# Nanobody designs against a molybdopterin synthase sulfur carrier subunit

The target is the molybdopterin synthase sulfur carrier subunit from Planctomycetales.

Target sequence: MKITVRIPSVLRSCCGGTTEFSLNATNVNTALERIEQDYPSLYTSICNETGSVRQHINLFVNSGLVCGEDFKRPFQSEDILYIFQAVSGG

Starting nanobody, numbered sequentially: DVQLVESGGGLVQAGGSLGLSCAASGTIKNVLQVGWYRQAPGKQREMVATSFIFLQQMYADSAKGRFTISRDNAKNTVYLQMNSLKPEDTAVYYCNYAQEISDETVDSYWGQGTQVTVSS

This is the structural model for those sequences.
């Protein structure tokens, strides 16, 4: 599936200043693998050394916060992966 | 702080229906999204249904056509109507509010969960 990744302003320098880009992936896990390959600075900003999403980052697919099993859920056509900052706790 | 309290869970036979409620209290601001998630035994939490302000609702494939999310903004309450329940729907159901704290910063809150058990 071709999806759109939306980048928050604080991370845009990691990908040449763009606000968004397209990539081909089947689910969030494969999207993160593609980001690791194509945008390594962005990847290290959103994921830790074990490949988990950092606590200060929230991922959304369309309107849904990505939790647990959602990382393996297949994308639909024209899905948008949002990268947001989060406040820990609360 | 936002506090969320789920209710309406219980034991039901396959093919039955349950209605879940999530009452929100506290400092409720720019709510971007409300949603229902579930965690079945031996699995991680997953999205079931979400509702974005001014956007269409989103459902997991397993919930489409059977579950309906709705909200009552005056009561700060979100509902999940679950019909045609299956044993695979057995899980703890959590409600989630996502609020915009500042530009591109989104925080979320979770309830303690309500158990739904569907017997065959």

Every structure and every effect on binding here is computed, not measured.

## CDR3 and the target's C-terminal stretch

The first design combines A98L and S108Q. Binder Ala98 rests on target Phe60, while Ser108 only grazes target Leu65 and Gly90. The pair is predicted to hurt binding. No reliable pose emerges, so crowding by the larger side chains is only a guess. The starting nanobody remains the parent sequence.

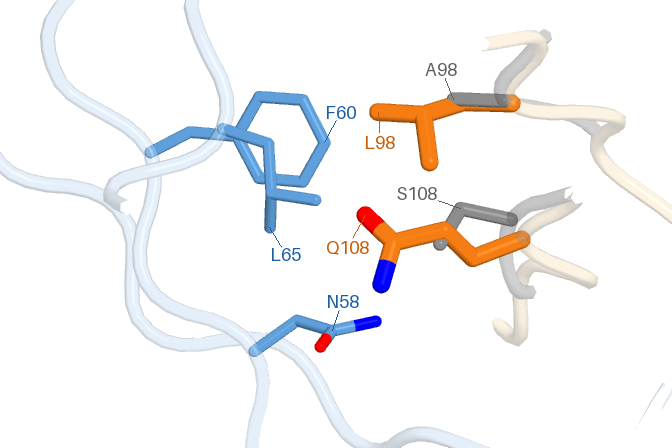
A98L and S108Q laid onto the parent's pose near target Asn58, Phe60 and Leu65, with old side chains gray, new ones orange and target residues blue. Throughout, dashed lines are the polar contacts of just the one model drawn; the text goes by what most predictions agree on, which may be fewer bonds.

Next come E104Y and D107M. Binder Glu104 packs on target Pro8 and Ser9, hydrogen-bonds to Ser9, forms a salt bridge with Arg12 and pairs its backbone with Gln85. Binder Asp107 lies against target Val87. The modelled binder is likely looser than the parent. Its placement is uncertain, but tyrosine cannot supply the charge that complements Arg12, which may matter.

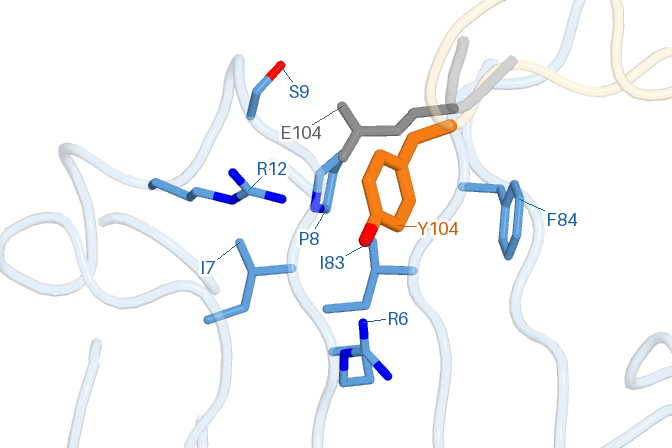
E104Y beside target Pro8, Ser9 and Arg12.

V106A comes with D107S, again replacing the aspartate on target Val87. Binder Val106 packs on target Phe60 and Phe84, and its backbone bonds to Asn58 and Gln85. These substitutions are expected to weaken the complex. There is no trustworthy pose, though alanine plausibly covers too little of the aromatic rings.

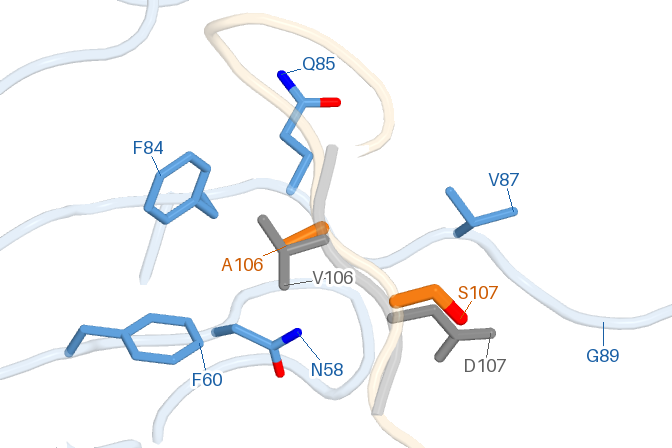
V106A and D107S near target Phe60, Phe84 and Val87.

## CDR1, CDR2 and CDR3 around target Phe60 and Ser63

L32F and F52A change a CDR1 leucine with no steady target contact and a CDR2 phenylalanine that leans on target Ser63. Predicted affinity goes up. Binder Phe32 now reaches target Phe60 and Phe84, while Ala52 largely leaves Ser63 and binder Leu55 gains contact there. The added aromatic packing is an attractive explanation, although neither substitution is tested alone. This becomes the parent sequence.

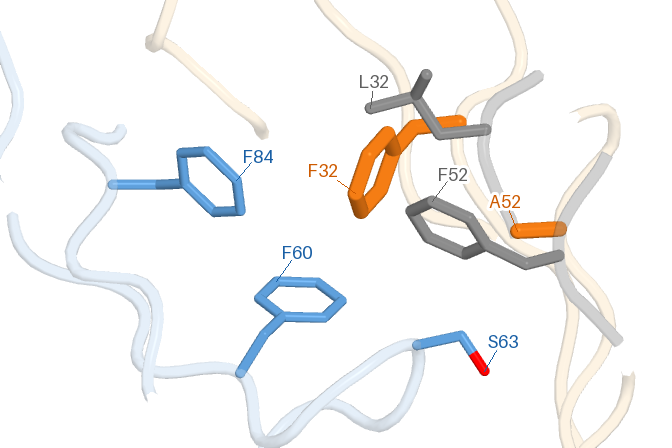
L32F and F52A with target Phe60, Ser63 and Phe84.

The following design pairs T50L with E104Y. Binder Thr50 hydrogen-bonds to target Ser63 and touches Gly64, and Glu104 still holds target Ser9 and Arg12. In the prediction, this hurts binding badly. The model cannot place the binder confidently. Leucine lacks threonine's hydroxyl and tyrosine lacks glutamate's charge, so two polar anchors may be failing together.

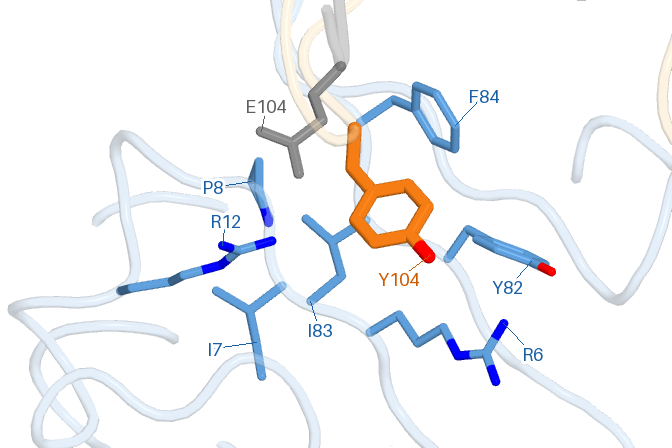
E104Y near target Ile7, Pro8 and Arg12.

Q33E and V106G alter binder Gln33, which packs on target Phe60 and bonds to the Ser63 backbone, and the valine on target Phe60 and Phe84. The result is likely a far looser binder, with no dependable pose. Glutamate cannot donate a hydrogen bond as glutamine can, and glycine removes the packing side chain while making the loop more flexible. Either could contribute.

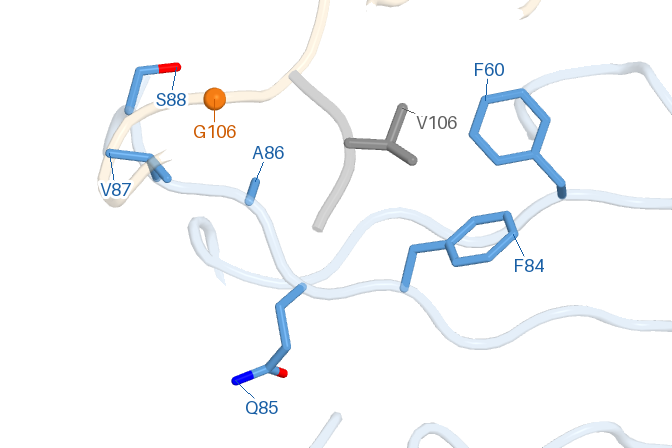
V106G laid onto the parent's pose near target Phe60, Phe84 and Gln85.

V106L and D107Q revisit that valine and the aspartate on target Val87. They are expected to strengthen the complex. Binder Leu106 keeps both phenylalanine contacts, and its backbone now pairs with target Val87 as well as Gln85, giving up Asn58. Binder Gln107 touches target Gly89, and Thr105 leaves target Ala86. Longer strand-like pairing and a fuller hydrophobic fit may explain the gain. Both substitutions join the parent sequence.

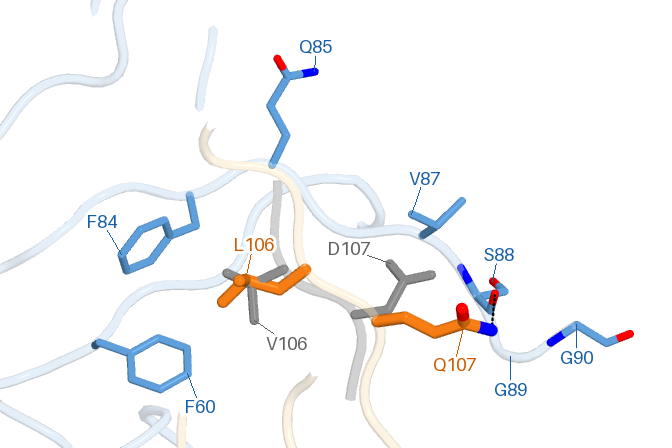
V106L and D107Q along target Phe60, Phe84, Gln85, Val87 and Gly89.

## CDR2 and the contacts with target Ser9 and Arg12

M58N replaces a binder methionine lying on target Val61 and Asn62, and E104D shortens the partner of target Arg12. Computed affinity goes down. Binder Asn58 makes hydrogen bonds to target Val61 and Ser63, but Gln56 loses contacts with target Asn62 and Ser63, and Ile101 leaves target Val87. Asp104 loses the salt bridge and the bond to Ser9's side chain, suggesting that charge needs enough reach to be useful here.

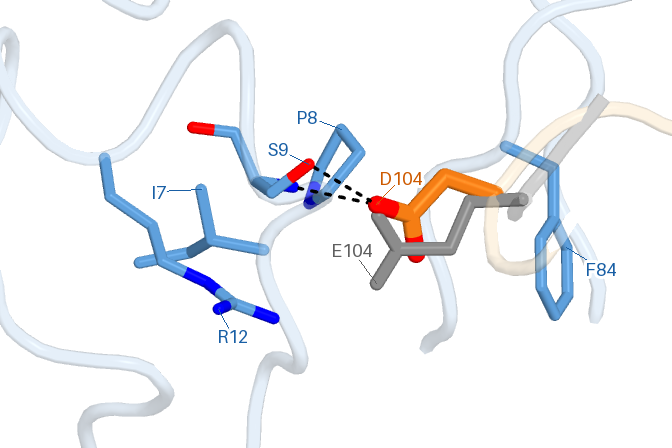
E104D facing target Pro8, Ser9 and Arg12.

Q56N and E104I change binder Gln56, which touches target Asn62 and bonds through its backbone to Ser63, along with the same glutamate. The prediction is a large loss of binding. No credible pose is available, but isoleucine offers no polar side-chain partner for target Ser9 or Arg12.

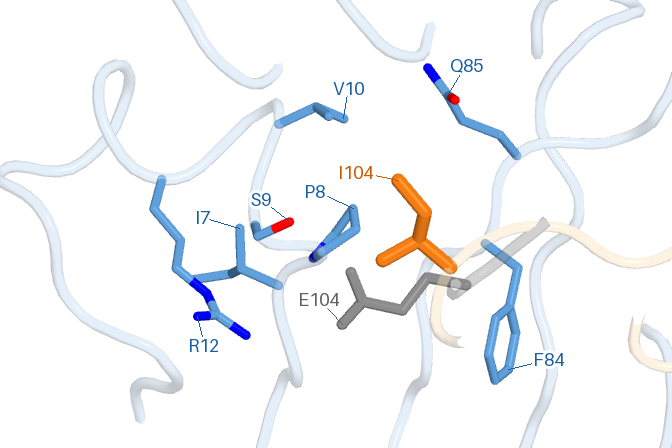
E104I near target Ser9, Val10 and Arg12.

## Binder position 33 and its surroundings

Q33S shrinks the glutamine on target Phe60 and Ser63, while S108V replaces a serine that skims target Asn58, Leu65 and Val87. This binder is likely tighter than the parent. Binder Ser33 keeps the bond to target Ser63's backbone, and Val108 packs on target Leu65. Binder Ala98 gains target Phe60 and Gln107 gains Val87, although Thr50 loses a bond to Ser63's backbone. A compact polar residue and added hydrophobic contact may let the surfaces settle together. This is the new parent sequence.

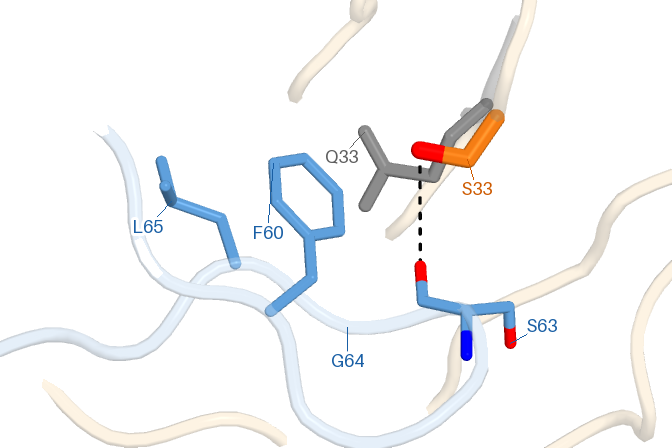
Q33S beside target Phe60, Ser63 and Gly64.

S33L and E104S replace the serine bonded to target Ser63 and the glutamate bridging to target Arg12. They are expected to weaken the complex greatly. Binder Leu33 touches target Phe60 and Ser63 but makes no hydrogen bond. Ser104 bonds to target Ser9 and Val10, and Asp103 to Ser9, yet the salt bridge is gone. Binder Phe32 also loses both target phenylalanines, and Val108 leaves target Leu65. The new contacts apparently cannot cover these losses.

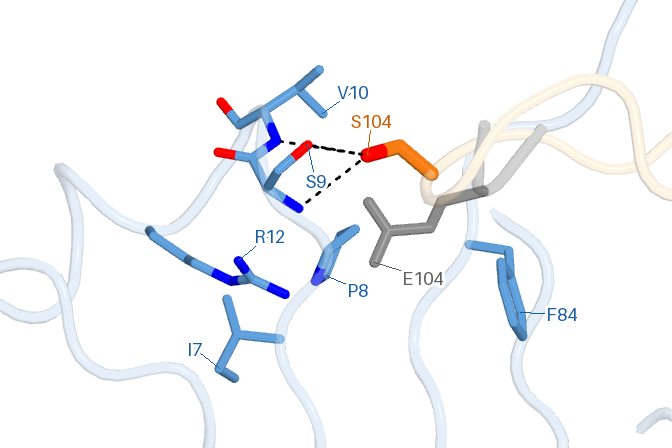
E104S with target Ser9, Val10 and Arg12.

## Binder position 106 and CDR2

M58Y and L106Y put tyrosines in place of the methionine on target Val61 and Asn62 and the leucine on target Phe60 and Phe84. Predicted affinity holds about steady. Binder Tyr106 keeps target Phe84 and the backbone pairing but loses Phe60, while Tyr58 makes only glancing contact. Binder Phe32 gains target Ser63 as Leu55 leaves it. The preserved backbone bonds may help absorb the change. The parent stays.

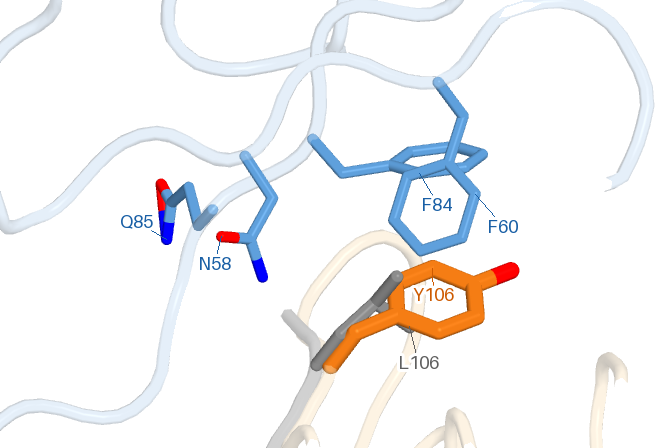
L106Y near target Asn58, Phe60 and Phe84.

M58L and L106W change the same two residues, and the model predicts much poorer binding. Binder Leu58 only brushes the target's Val61 to Gly64 stretch. Trp106 keeps the same contacts as tyrosine, so these alone do not explain the drop. One difference is that binder Phe32 loses target Phe84, hinting that the bulky indole disturbs neighbouring packing.

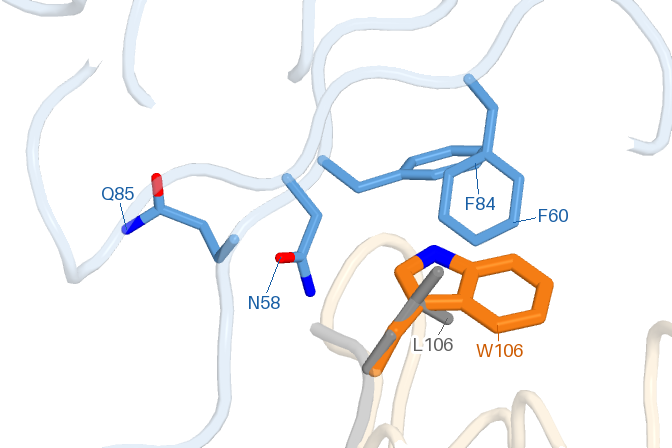
L106W near target Phe60, Phe84 and Gln85.

L55I alters the binder leucine on target Asn62, Ser63 and Tyr82, while L106M again replaces the leucine on the phenylalanines. The binder is likely on par with the parent. Ile55 loses target Tyr82 and Met106 loses target Phe60, but Phe84 packing and the backbone bonds remain, and Glu104 gains packing on target Ser9. These conservative swaps seem tolerated, though neither is carried forward.

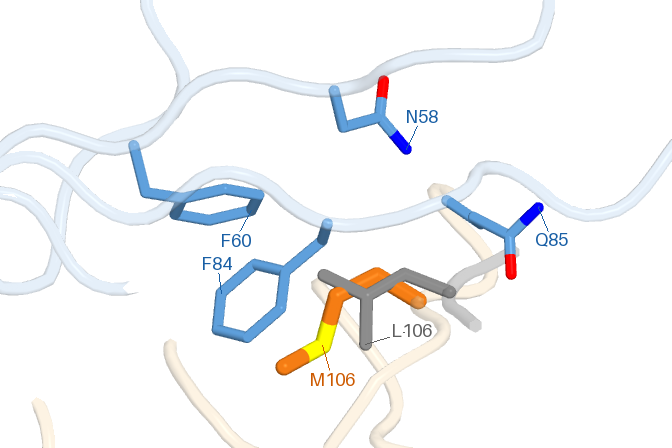
L106M near target Phe60, Phe84 and Gln85.

## CDR2 with binder positions 104 and 105

Q56S and E104V replace the glutamine whose backbone bonds to target Ser63 and the glutamate holding target Ser9 and Arg12. They are expected to weaken the complex. Binder Ser56 hardly contacts Ser63. Val104 packs on target Pro8 and Val10 and keeps the Gln85 backbone pairing, but loses Ser9 and Arg12. Hydrophobic packing seems a poor trade for those polar interactions.

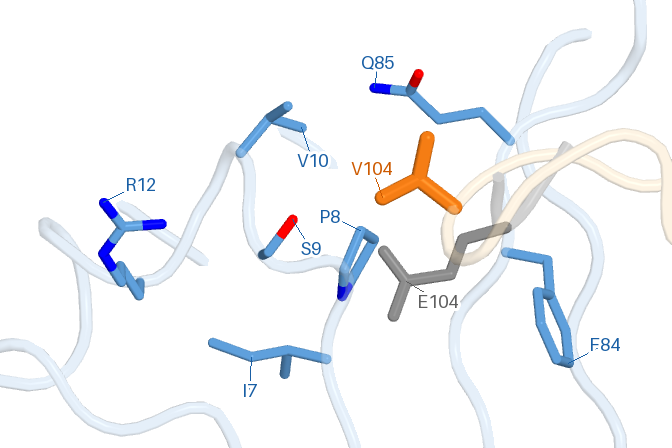
E104V with target Pro8, Ser9, Val10 and Arg12.

L55W and T105H enlarge the leucine on target Asn62, Ser63 and Tyr82 and the threonine on target Gln85. Modelled affinity goes down. Binder Trp55 keeps its partners and adds target Ile80, His105 stays on Gln85, and Phe32 gains target Tyr82. However, the unchanged Glu104 loses its salt bridge to target Arg12, which may outweigh the extra packing.

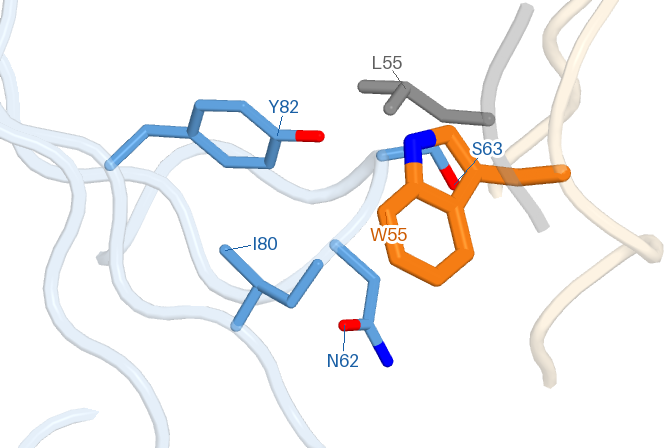
L55W among target Asn62, Ser63, Ile80 and Tyr82.

## What the predictions favor

The best design carries L32F, Q33S, F52A, V106L, D107Q and S108V. It has a confidently modelled interface and is predicted to bind far better than the start.

Its sequence: DVQLVESGGGLVQAGGSLGLSCAASGTIKNVFSVGWYRQAPGKQREMVATSAIFLQQMYADSAKGRFTISRDNAKNTVYLQMNSLKPEDTAVYYCNYAQEISDETLQVYWGQGTQVTVSS

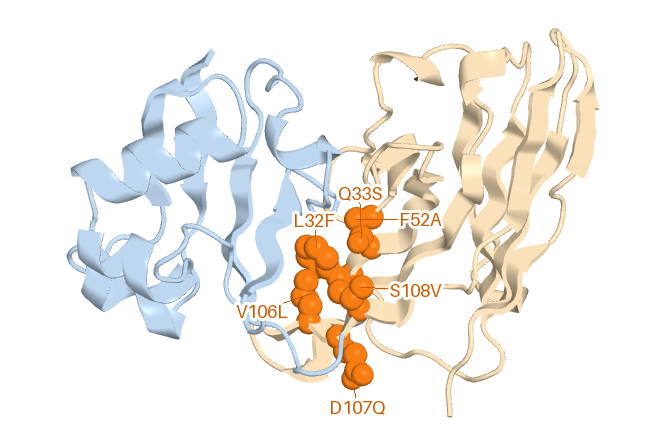
The final complex, with the target pale blue, the binder pale orange and side chains that differ from the start as orange spheres.

Substitutions come in pairs throughout, so preferences at single positions are inferences. The predictions favor covering target Phe60 and Phe84 with an aromatic residue at binder position 32 and a medium hydrophobic one at 106, whose backbone pairs with target Gln85 and Val87. Leucine suits 106, and methionine and tyrosine appear tolerated. Designs with glycine, alanine or tryptophan there fare worse.

They also favor glutamate at binder position 104, long and charged enough to engage target Ser9 and Arg12. Every design replacing it is predicted to bind more weakly, even with aspartate.

Around target Ser63, the preference is for small hydrogen-bonding residues, binder Ser33 and Thr50, alongside Leu55 and Gln56. Binder Val108 supplies hydrophobic contact with target Leu65, next to framework Tyr37 and Trp110. Those framework residues, and binder positions 44 to 47 against target Gly68 to Asp70, are never varied.

The main things to avoid are trading polar anchors for hydrophobic side chains and adding bulk that costs existing contacts.